# Mutating a minibinder against beta-phosphoglucomutase

The target is beta-phosphoglucomutase from Actinomycetes.

Target sequence: MPDDSVIADPPHQTDRPAEAGAGAEGKGVSELAWSDYDAVLFDLDGVLTPTAEVHMRAWDTMFNDYLEQRPDAGRLARYTASDYFAHVDGKPRFDGVRTFLASRDIELPEGTPDDPPDAETVGGLGNRKNAMFSAILERDGVEPYPASVTLLDWLADRGTKVAVVSSSRNAPLVLEAAGLADRFEHVVDGRVAAEAGLAGKPSPETYLHAARLLGTEASRAVVVEDALSGVESGRAGDFGLVVGVDRGAGREALLGAGADVVVRELDELVPGRSDG

Starting binder sequence: DPTFFESWFRFYKRLFEWVLGRELTPEEERELRRVIERALAEADDDDDGGDGEIAAEPLQEFAARLRRLRRQ

Structure prediction before any mutation:
């Protein structure tokens, strides 16, 4: 059953769609008591910024430039959005390169991870994609989700602490490009996690580390995630609330992974906005 | 290997000139070379890919410097 019920906690509203059993149907947003929470821990991609789109553009540009430069370009199908989801999405970068090239019957030497981006190797193309991602972000920036900014503003007004927890090693760059860097004193990204020896999502270690940096108990912190592994991370850490943001994973999948509440946009969490 | 380093440098120079909409100055080229040298030294340790994109800290620093130069 698709459930796009958008429910905030207005003082005067009754939410009927989430009345069913709490565990199976999740909580309605109107059941959220912000006085229970001192902090919110945000994932970055898909929660604060639509950086998946920047990754998609980097892959598209890189692969199509490469395919067009090949001697056999005339027989090769162009890279499209369907290739992203079939071959690239959810994979380590170099595995994405291997899988896509195999789909076009292209074999390249593996090379090494430090190959120059213009090398015709798996390593080179992976580094070419990474360079393209950085350049697109630098030239064009990224707009944060307006609803997420609304929530951040509201949290700041009430003095709720915030941090970012990201699997990406690029989180400070993305936050700067989005104009959000000054909002977050603490960012636990892939580089911080590696240096501190923290296991990544779905392990709760990165979220627990962020809570410690804010001086907040897990039971009084909210985790906000759009990915199943991130929701699982929040659940495993016994956080006070795990919010799923449905960017395509689906309400049932997010609830099944451990979300307490599922929204489509984060401003639904601001009191008086859930029915708007 | 000088040709290996030069391949990295030429690629990033072209890319960042695209970002700036102009050629790099000789000073900017020298800085980019230093940043590339630093990035290559660090890449031997841990650049295995993954869901998040990896940018060596020196390359991120150079991008920030380019942003400051563009605002001039």

No experiment stands behind the structures or binding outcomes described here; all of them are computed predictions.

## Helix 3 and the start of helix 1

The first mutant carried Glu61Arg, in helix 3 of the binder, where the glutamate had no steady contact with the target. In the predictions, Glu61Arg appeared to compromise binding. The mutant could not be placed on the target with confidence. Reversing a charge can matter even at a distance, but the contacts offered no explanation. The starting design remained the template, meaning the best design so far, on which each new mutant was built.

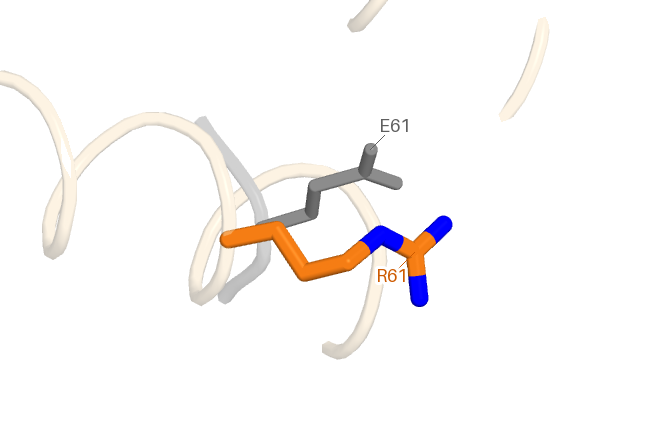
Glu61Arg is shown with the old side chain in gray and the new one in orange; target residues, blue in these close-ups, are too distant to be drawn here. Only one of the repeated predictions is pictured each time, with dashes for its possible hydrogen bonds; the discussion ignores those that don't recur across predictions.

Next came Phe4Lys+Ala55Asn. Phe4, in helix 1, lay against the target's Asp114, Asp115 and Pro116, while the loop residue Ala55 grazed target Arg191. This variant was predicted to engage the target more strongly than the template did. The pose shifted, and Lys4 formed salt bridges with both aspartates and a hydrogen bond to target Thr112, still resting on Pro116. Asn55 made no lasting contact. Elsewhere, binder Trp8 reached target Asn127, binder Ile54 met target Asp114, and binder Arg68 paired with target Glu176.

A positive side chain plausibly suited this acidic loop better than an aromatic ring, although the two mutations were not tested separately. Both were carried forward.

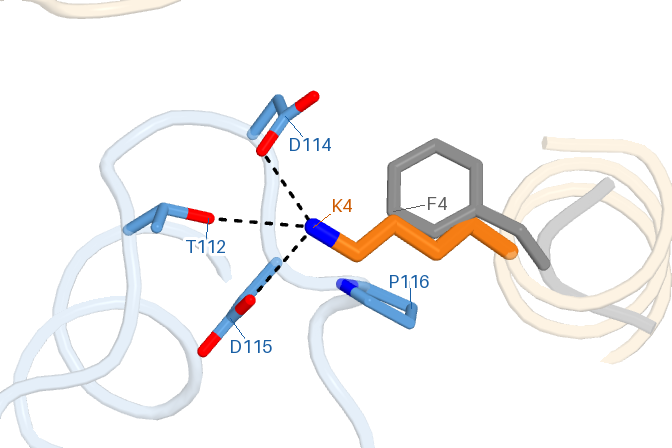
Phe4Lys is shown beside target Thr112, Asp114, Asp115 and Pro116.

## The target helix from Ala131 to Arg139

In Trp18Asn+Arg67Asp, one mutation replaced a helix 1 tryptophan that lay on target Ala135 and Arg139. The other replaced a helix 3 arginine that formed salt bridges with target Glu138 and Glu176. When modeled, the pair appeared to impair binding severely, and no reliable pose emerged. Asparagine offers little of tryptophan's broad surface, and an aspartate near two glutamates would be expected to repel them. Either change could have been responsible, and neither was kept.

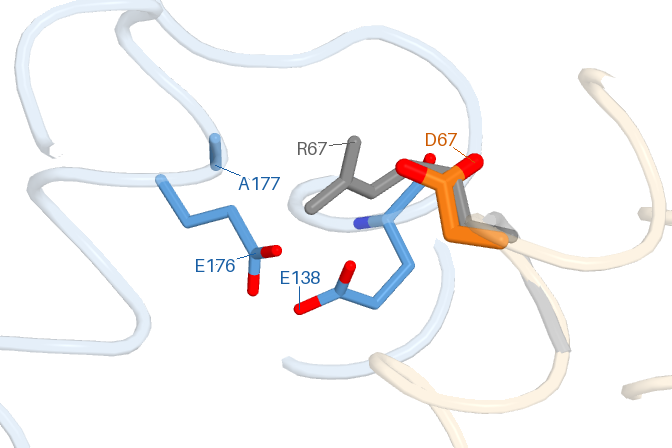
Arg67Asp, laid onto the template's pose, is shown with target Glu138, Glu176 and Ala177.

Leu15Glu+Glu57Gln altered the binder's Leu15, which nestled against target Ala131, Met132 and Ala135, and its Glu57, which paired with target Arg169 and Arg191. The combination seemed to diminish predicted affinity sharply. The complex could not be modeled with confidence. Burying a carboxylate against nonpolar side chains is costly, and neutral glutamine cannot form salt bridges, so both mutations were plausible causes. The template was unchanged.

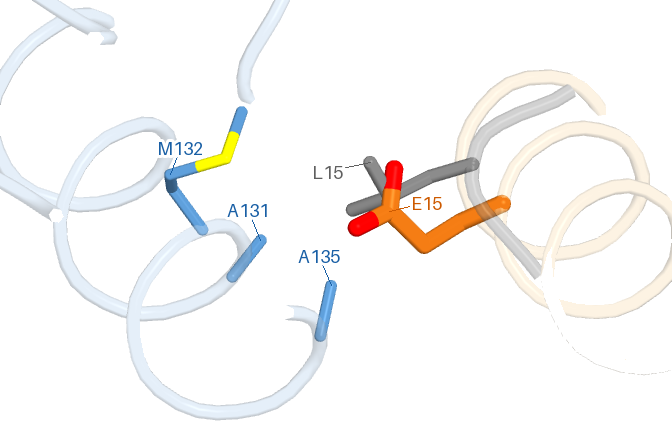
Leu15Glu is shown with target Ala131, Met132 and Ala135.

Leu15Phe+Arg70Glu put an aromatic residue at the same leucine position and reversed the charge of binder Arg70, which had a hydrogen bond to the backbone of target Arg139. According to the calculations, this appeared to weaken binding greatly. Again there was no trustworthy pose. Phenylalanine is nonpolar but may have been too bulky or rigid for the site, and glutamate cannot donate a hydrogen bond as arginine does. The mutant was set aside.

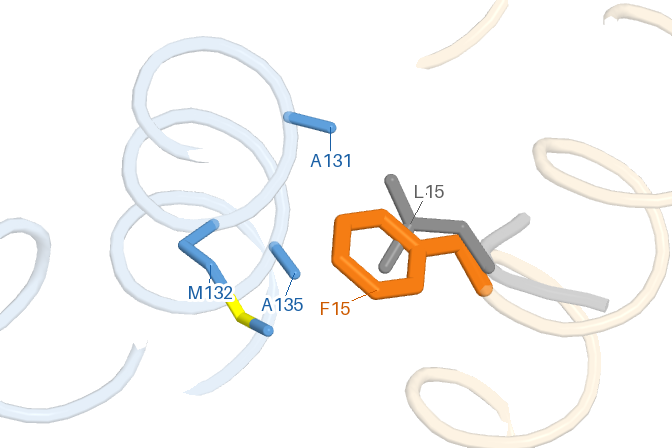
Leu15Phe is shown against target Ala131, Met132 and Ala135.

Leu15Trp+Ala64Arg enlarged both that leucine and a helix 3 alanine that only brushed target Glu138, Leu173 and Glu176. The variant was predicted to engage the target far less strongly than the template did. It gave no dependable pose and was dropped. Crowding at either position was a possible cause. The three Leu15 substitutions together suggested a site suited to a medium aliphatic side chain, but each came with a second mutation, so this remained an inference.

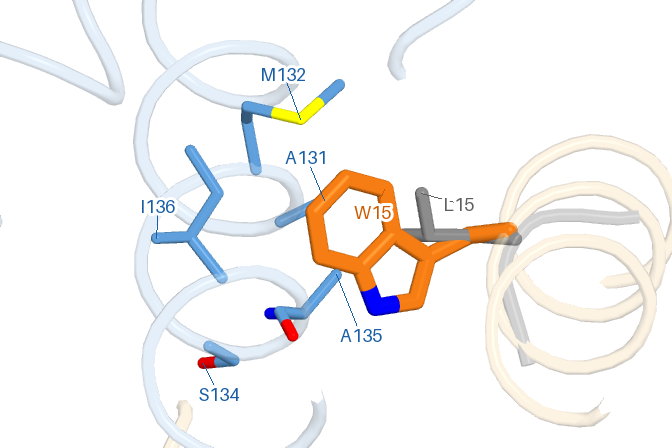
Leu15Trp, laid onto the template's pose, is shown with target Ala131, Met132, Ser134, Ala135 and Ile136.

## Contacts with target Pro116 and Leu173

Ser7Gly removed a small helix 1 side chain that rested on target Pro116. In the model, it appeared to leave binding unaffected. Gly7 made only glancing contact with target Pro116 and Asp118, which suggested that the serine contributed little. The template kept Ser7.

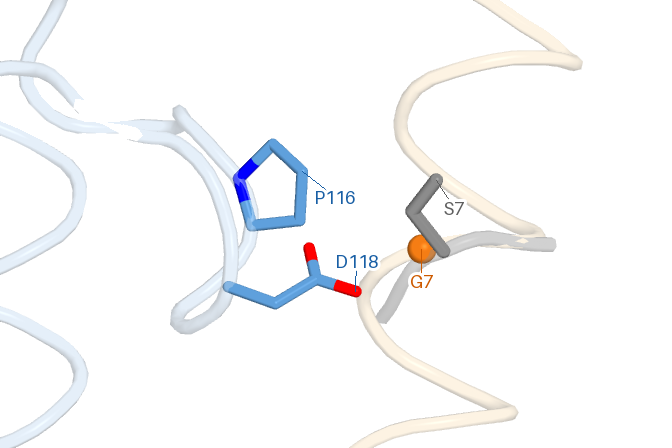
Ser7Gly is shown near target Pro116 and Asp118.

Gln60Asp changed a helix 3 residue that hydrogen-bonded to target Asn170 and leaned on target Leu173. It seemed to enhance predicted affinity. Asp60 kept the Leu173 contact but lost the hydrogen bond, so the contacts did not account for the gain. One possibility was that added negative charge suited a helix that already faced target Arg169 and Arg191. This mutant became the template.

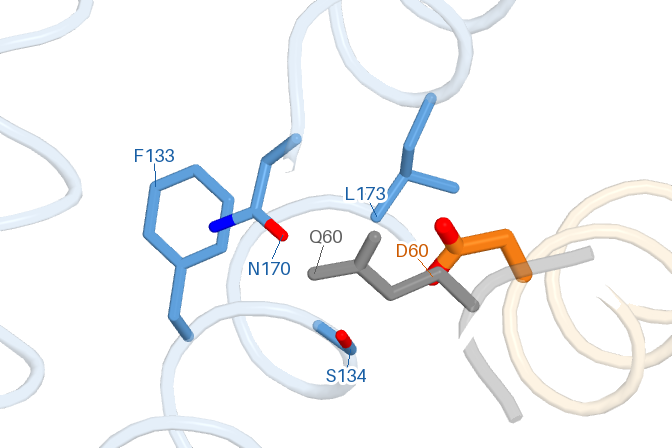
Gln60Asp is shown with target Phe133, Ser134, Asn170 and Leu173.

## Helix 2 and the binder loop

Leu40Val shortened a helix 2 residue that only skimmed target Asp114. In the predictions, the mutation appeared to compromise binding. Val40 had no persistent target contact, but so small a loss hardly explained the result. Valine favors helices less than leucine does and may have supported the binder's own fold less well. Leu40 was retained.

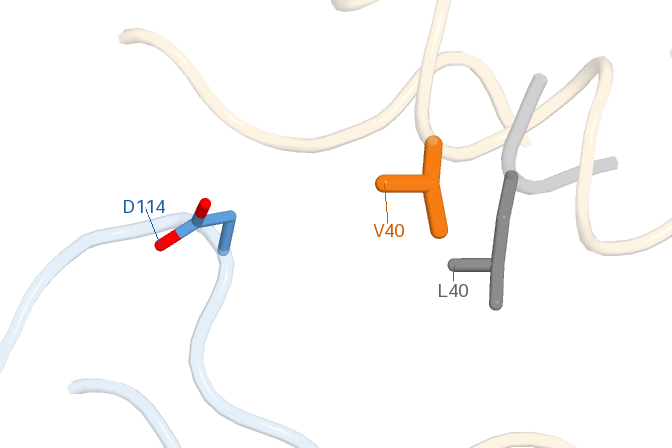
Leu40Val is shown near target Asp114.

Ile54Leu exchanged one isomer for another in the binder loop, where Ile54 sat against target Asp114. The variant was predicted to engage the target much less strongly than the template did. Leu54 lost that contact and only grazed target Pro113 and Asn127. Isoleucine branches at the beta carbon, next to the backbone, whereas leucine branches one carbon farther out, so shape probably mattered more than size. The mutation was not kept.

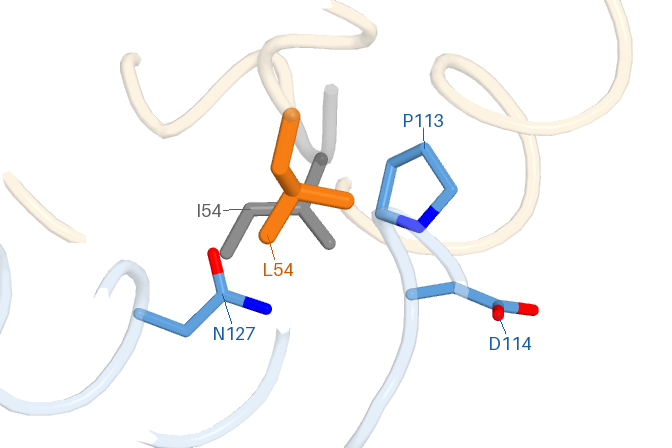
Ile54Leu is shown with target Pro113, Asp114 and Asn127.

Asp46Gly+Gly49Leu changed two more loop residues. Asp46 lightly touched target Arg169, and Gly49 had no regular partner. When modeled, the pair appeared to leave binding about where it was. Gly46 brushed target Pro113, while Leu49 settled against target Phe94, Glu110, Thr112, Pro113, Val122 and Gly123. This new contact surface brought no net predicted benefit, perhaps because ordering a flexible loop has a cost or because the other mutation offset it. The template stayed as it was.

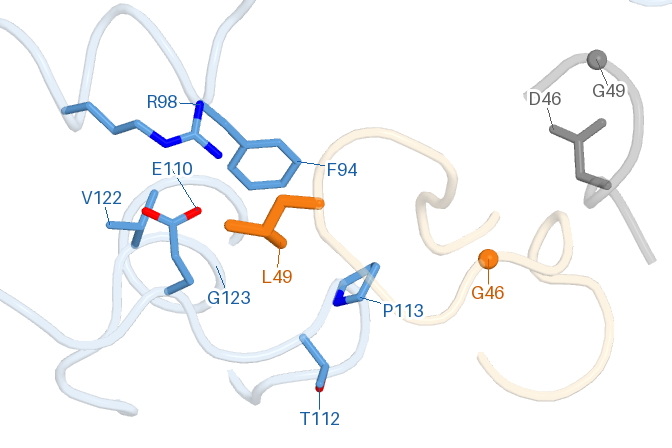
Asp46Gly+Gly49Leu, with the old binder laid onto the new pose, is shown with target Phe94, Arg98, Glu110, Thr112, Pro113, Val122 and Gly123.

## The aromatic face of helix 1

Ser7His+Tyr12Val replaced the serine on target Pro116 and a tyrosine that lay on target Ala131. The pair seemed to diminish predicted affinity greatly. His7 kept the proline contact and hydrogen-bonded to target Asp118, but Val12 left Ala131 and only just reached target Pro117.

The changes spread along the helix. Binder Phe11 lost target Ala131 and gained Asp118, while binder Phe16 met target Ser134 and Ala135. Binder Trp18 lost Ala135, and Lys4 lost its salt bridge to target Asp115. The helix had probably been reseated less favorably, which a new hydrogen bond could not make up for. Both mutations were discarded.

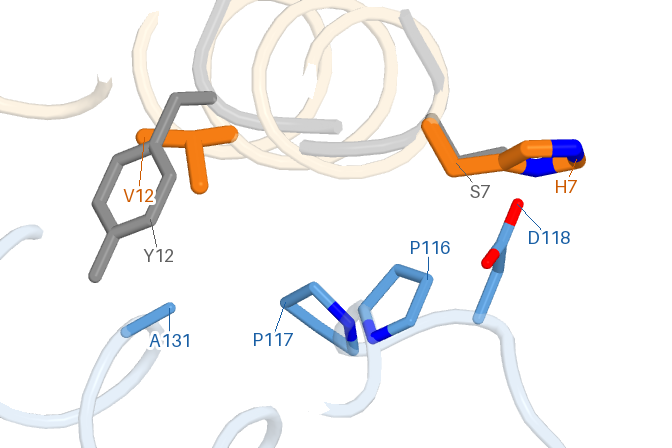
Ser7His+Tyr12Val is shown with target Pro116, Pro117, Asp118 and Ala131.

Trp18Tyr+Ala63Asp put a smaller aromatic ring in place of the tryptophan on target Ala135 and Arg139, and a charge in place of the binder alanine touching target Glu138. The calculations indicated that binding was badly compromised. No convincing pose was found. Asp63 would probably have been repelled by Glu138, and tyrosine may have covered less of the target than tryptophan. The two effects could not be separated, and the template stood.

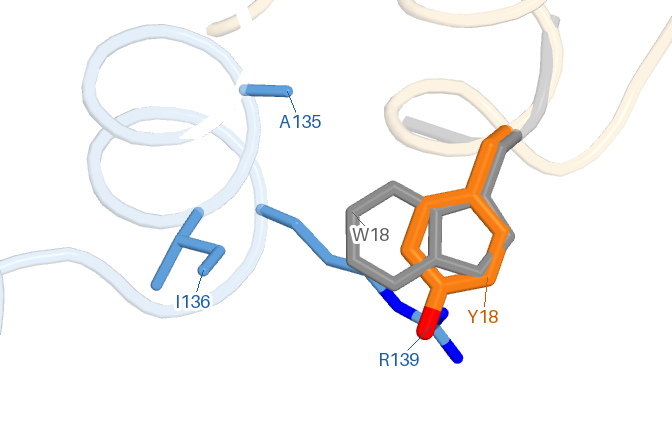
Trp18Tyr, laid onto the template's pose, is shown with target Ala135, Ile136 and Arg139.

## Around the target's charged residues

Asp51Ser+Ile54Val involved binder Asp51, which grazed target Pro113, and Ile54, which rested on target Asp114. This variant was predicted to engage the target more strongly than the template did. Ser51 touched Asp114 and hydrogen-bonded to it, and Val54 preserved the isoleucine's contact. Binder Trp18 gained a backbone hydrogen bond with target Arg139, while Lys4 lost its salt bridge to target Asp115.

Replacing a negative charge with a hydroxyl plausibly suited the acidic target loop. Valine also retained the beta branch that leucine had lacked. Neither mutation could be credited alone, and both entered the template.

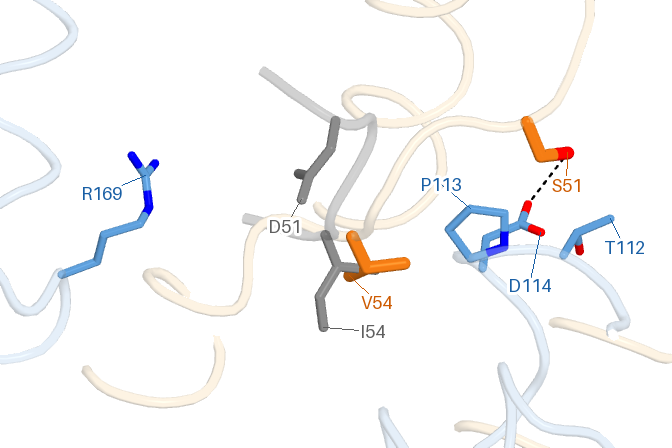
Asp51Ser+Ile54Val is shown with target Thr112, Pro113, Asp114 and Arg169.

Arg67Ala trimmed the binder arginine that touched target Glu138 and Ala177 and formed salt bridges with Glu138 and Glu176. In the model, it appeared to enhance binding. Ala67 still touched Glu138, and binder Arg71 took up a salt bridge with Glu176. Binder Val19 lost contact with Glu138, as did Asp60 with target Leu173.

Arg67's salt bridges were evidently dispensable, perhaps because another arginine could stand in while a small residue eased the fit. The earlier mutant containing Asp67 may therefore have suffered from the added negative charge or from Trp18Asn, more than from losing the arginine. Arg67Ala was carried forward.

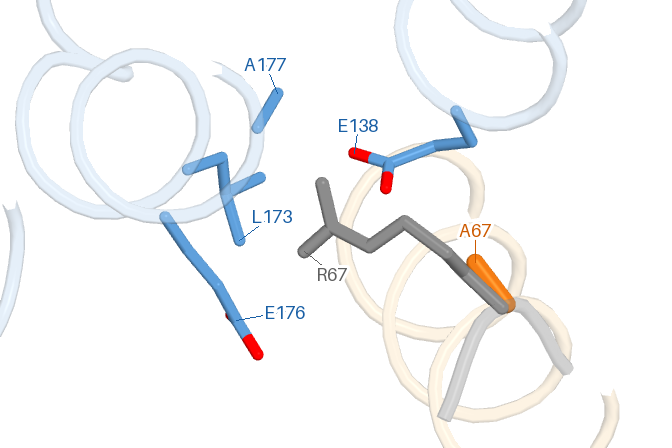
Arg67Ala is shown with target Glu138, Leu173, Glu176 and Ala177.

Glu61Arg was then tried on this template, in which Glu61 formed a salt bridge with target Arg191. It seemed to diminish predicted affinity. Arg61 found no stable partner, and binder Glu57 lost its contact and salt bridge with target Arg169. Binder Arg68 no longer lay against target Glu176, although Asp60 regained target Leu173. A positive charge facing the target's arginines was the likely problem, and it may also have contributed to the first mutant's result. Glu61 stayed.

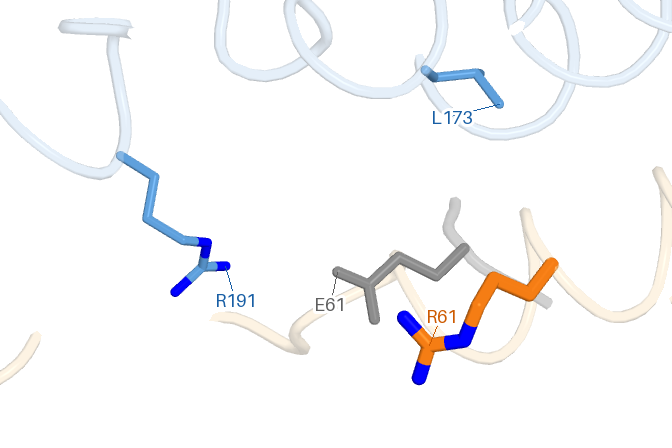
Glu61Arg is shown with target Leu173 and Arg191.

Asp44His replaced a helix 2 aspartate that sat close to the like charge of target Asp114. In the predictions, it appeared to be neutral for binding. His44 made no consistent contact. Binder Lys4 regained its links to target Thr112 and Asp115, and Val19 returned to target Glu138. The repulsion may have been too weak for its removal to matter, and the template kept Asp44.

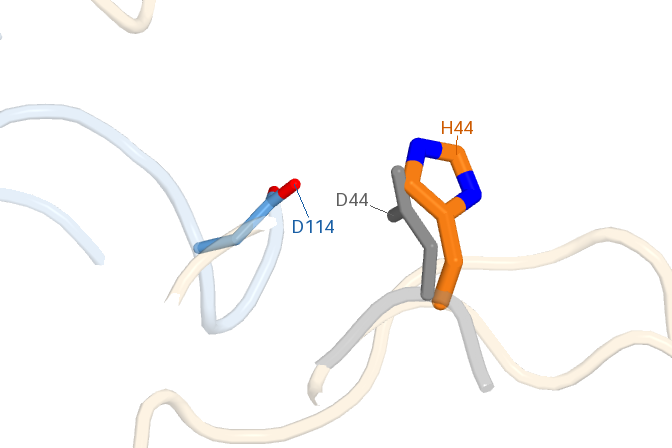
Asp44His is shown near target Asp114.

## The interface as a whole

The best design carried Phe4Lys+Asp51Ser+Ile54Val+Ala55Asn+Gln60Asp+Arg67Ala. It was predicted to bind far better than the starting design, and its interface was modeled with confidence.

Final binder sequence: DPTKFESWFRFYKRLFEWVLGRELTPEEERELRRVIERALAEADDDDDGGSGEVNAEPLDEFAARLARLRRQ

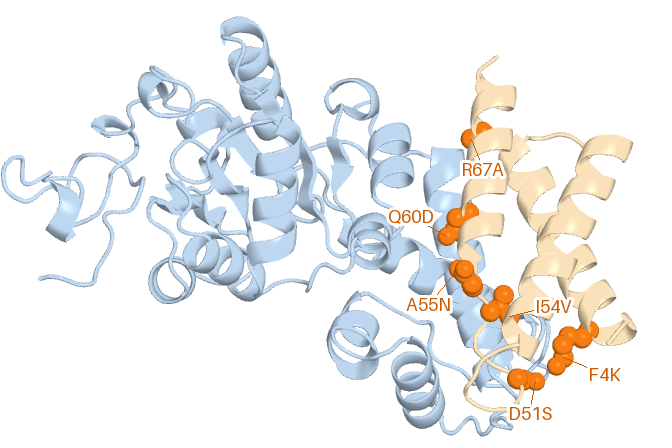
The whole final complex is shown with the target in pale blue, the binder in pale orange and the side chains that differ from the start as orange spheres.

The predictions favored a largely nonpolar face on binder helix 1. Trp8 lay along the target loop from Asp114 to Pro117 and hydrogen-bonded to the backbone of Asp114, although it was never mutated. Phe11, Tyr12, Leu15, Trp18 and Val19 continued this face along the target helix as far as Arg139. Keeping leucine at 15 and large aromatics at 12 and 18 was favored, with the caution that all the evidence came from double mutants.

Around target Asp114, the favored combination was a positive residue at binder position 4, a small hydrogen-bond donor at 51 and a beta-branched residue at 54. On helix 3, the predictions favored acidic residues at 57 and 61, facing target Arg169 and Arg191, and aspartate at 60, which hydrogen-bonded to target Ser134 in the final model. Farther along, alanine at 67 fitted against target Glu138, binder Arg68 and Arg71 paired with target Glu176, and Arg70 bonded to the backbone of target Arg139.

The predictions argued against arginine at 61, leucine at 54 and valine at 40. Less directly, they disfavored charge or extra bulk at 15 and acidic residues at 63 and 67, beside target Glu138. Extra contacts alone were a poor guide, and the modeled interface seemed to depend more on well-fitted side chains and on charges that complemented the nearby target surface.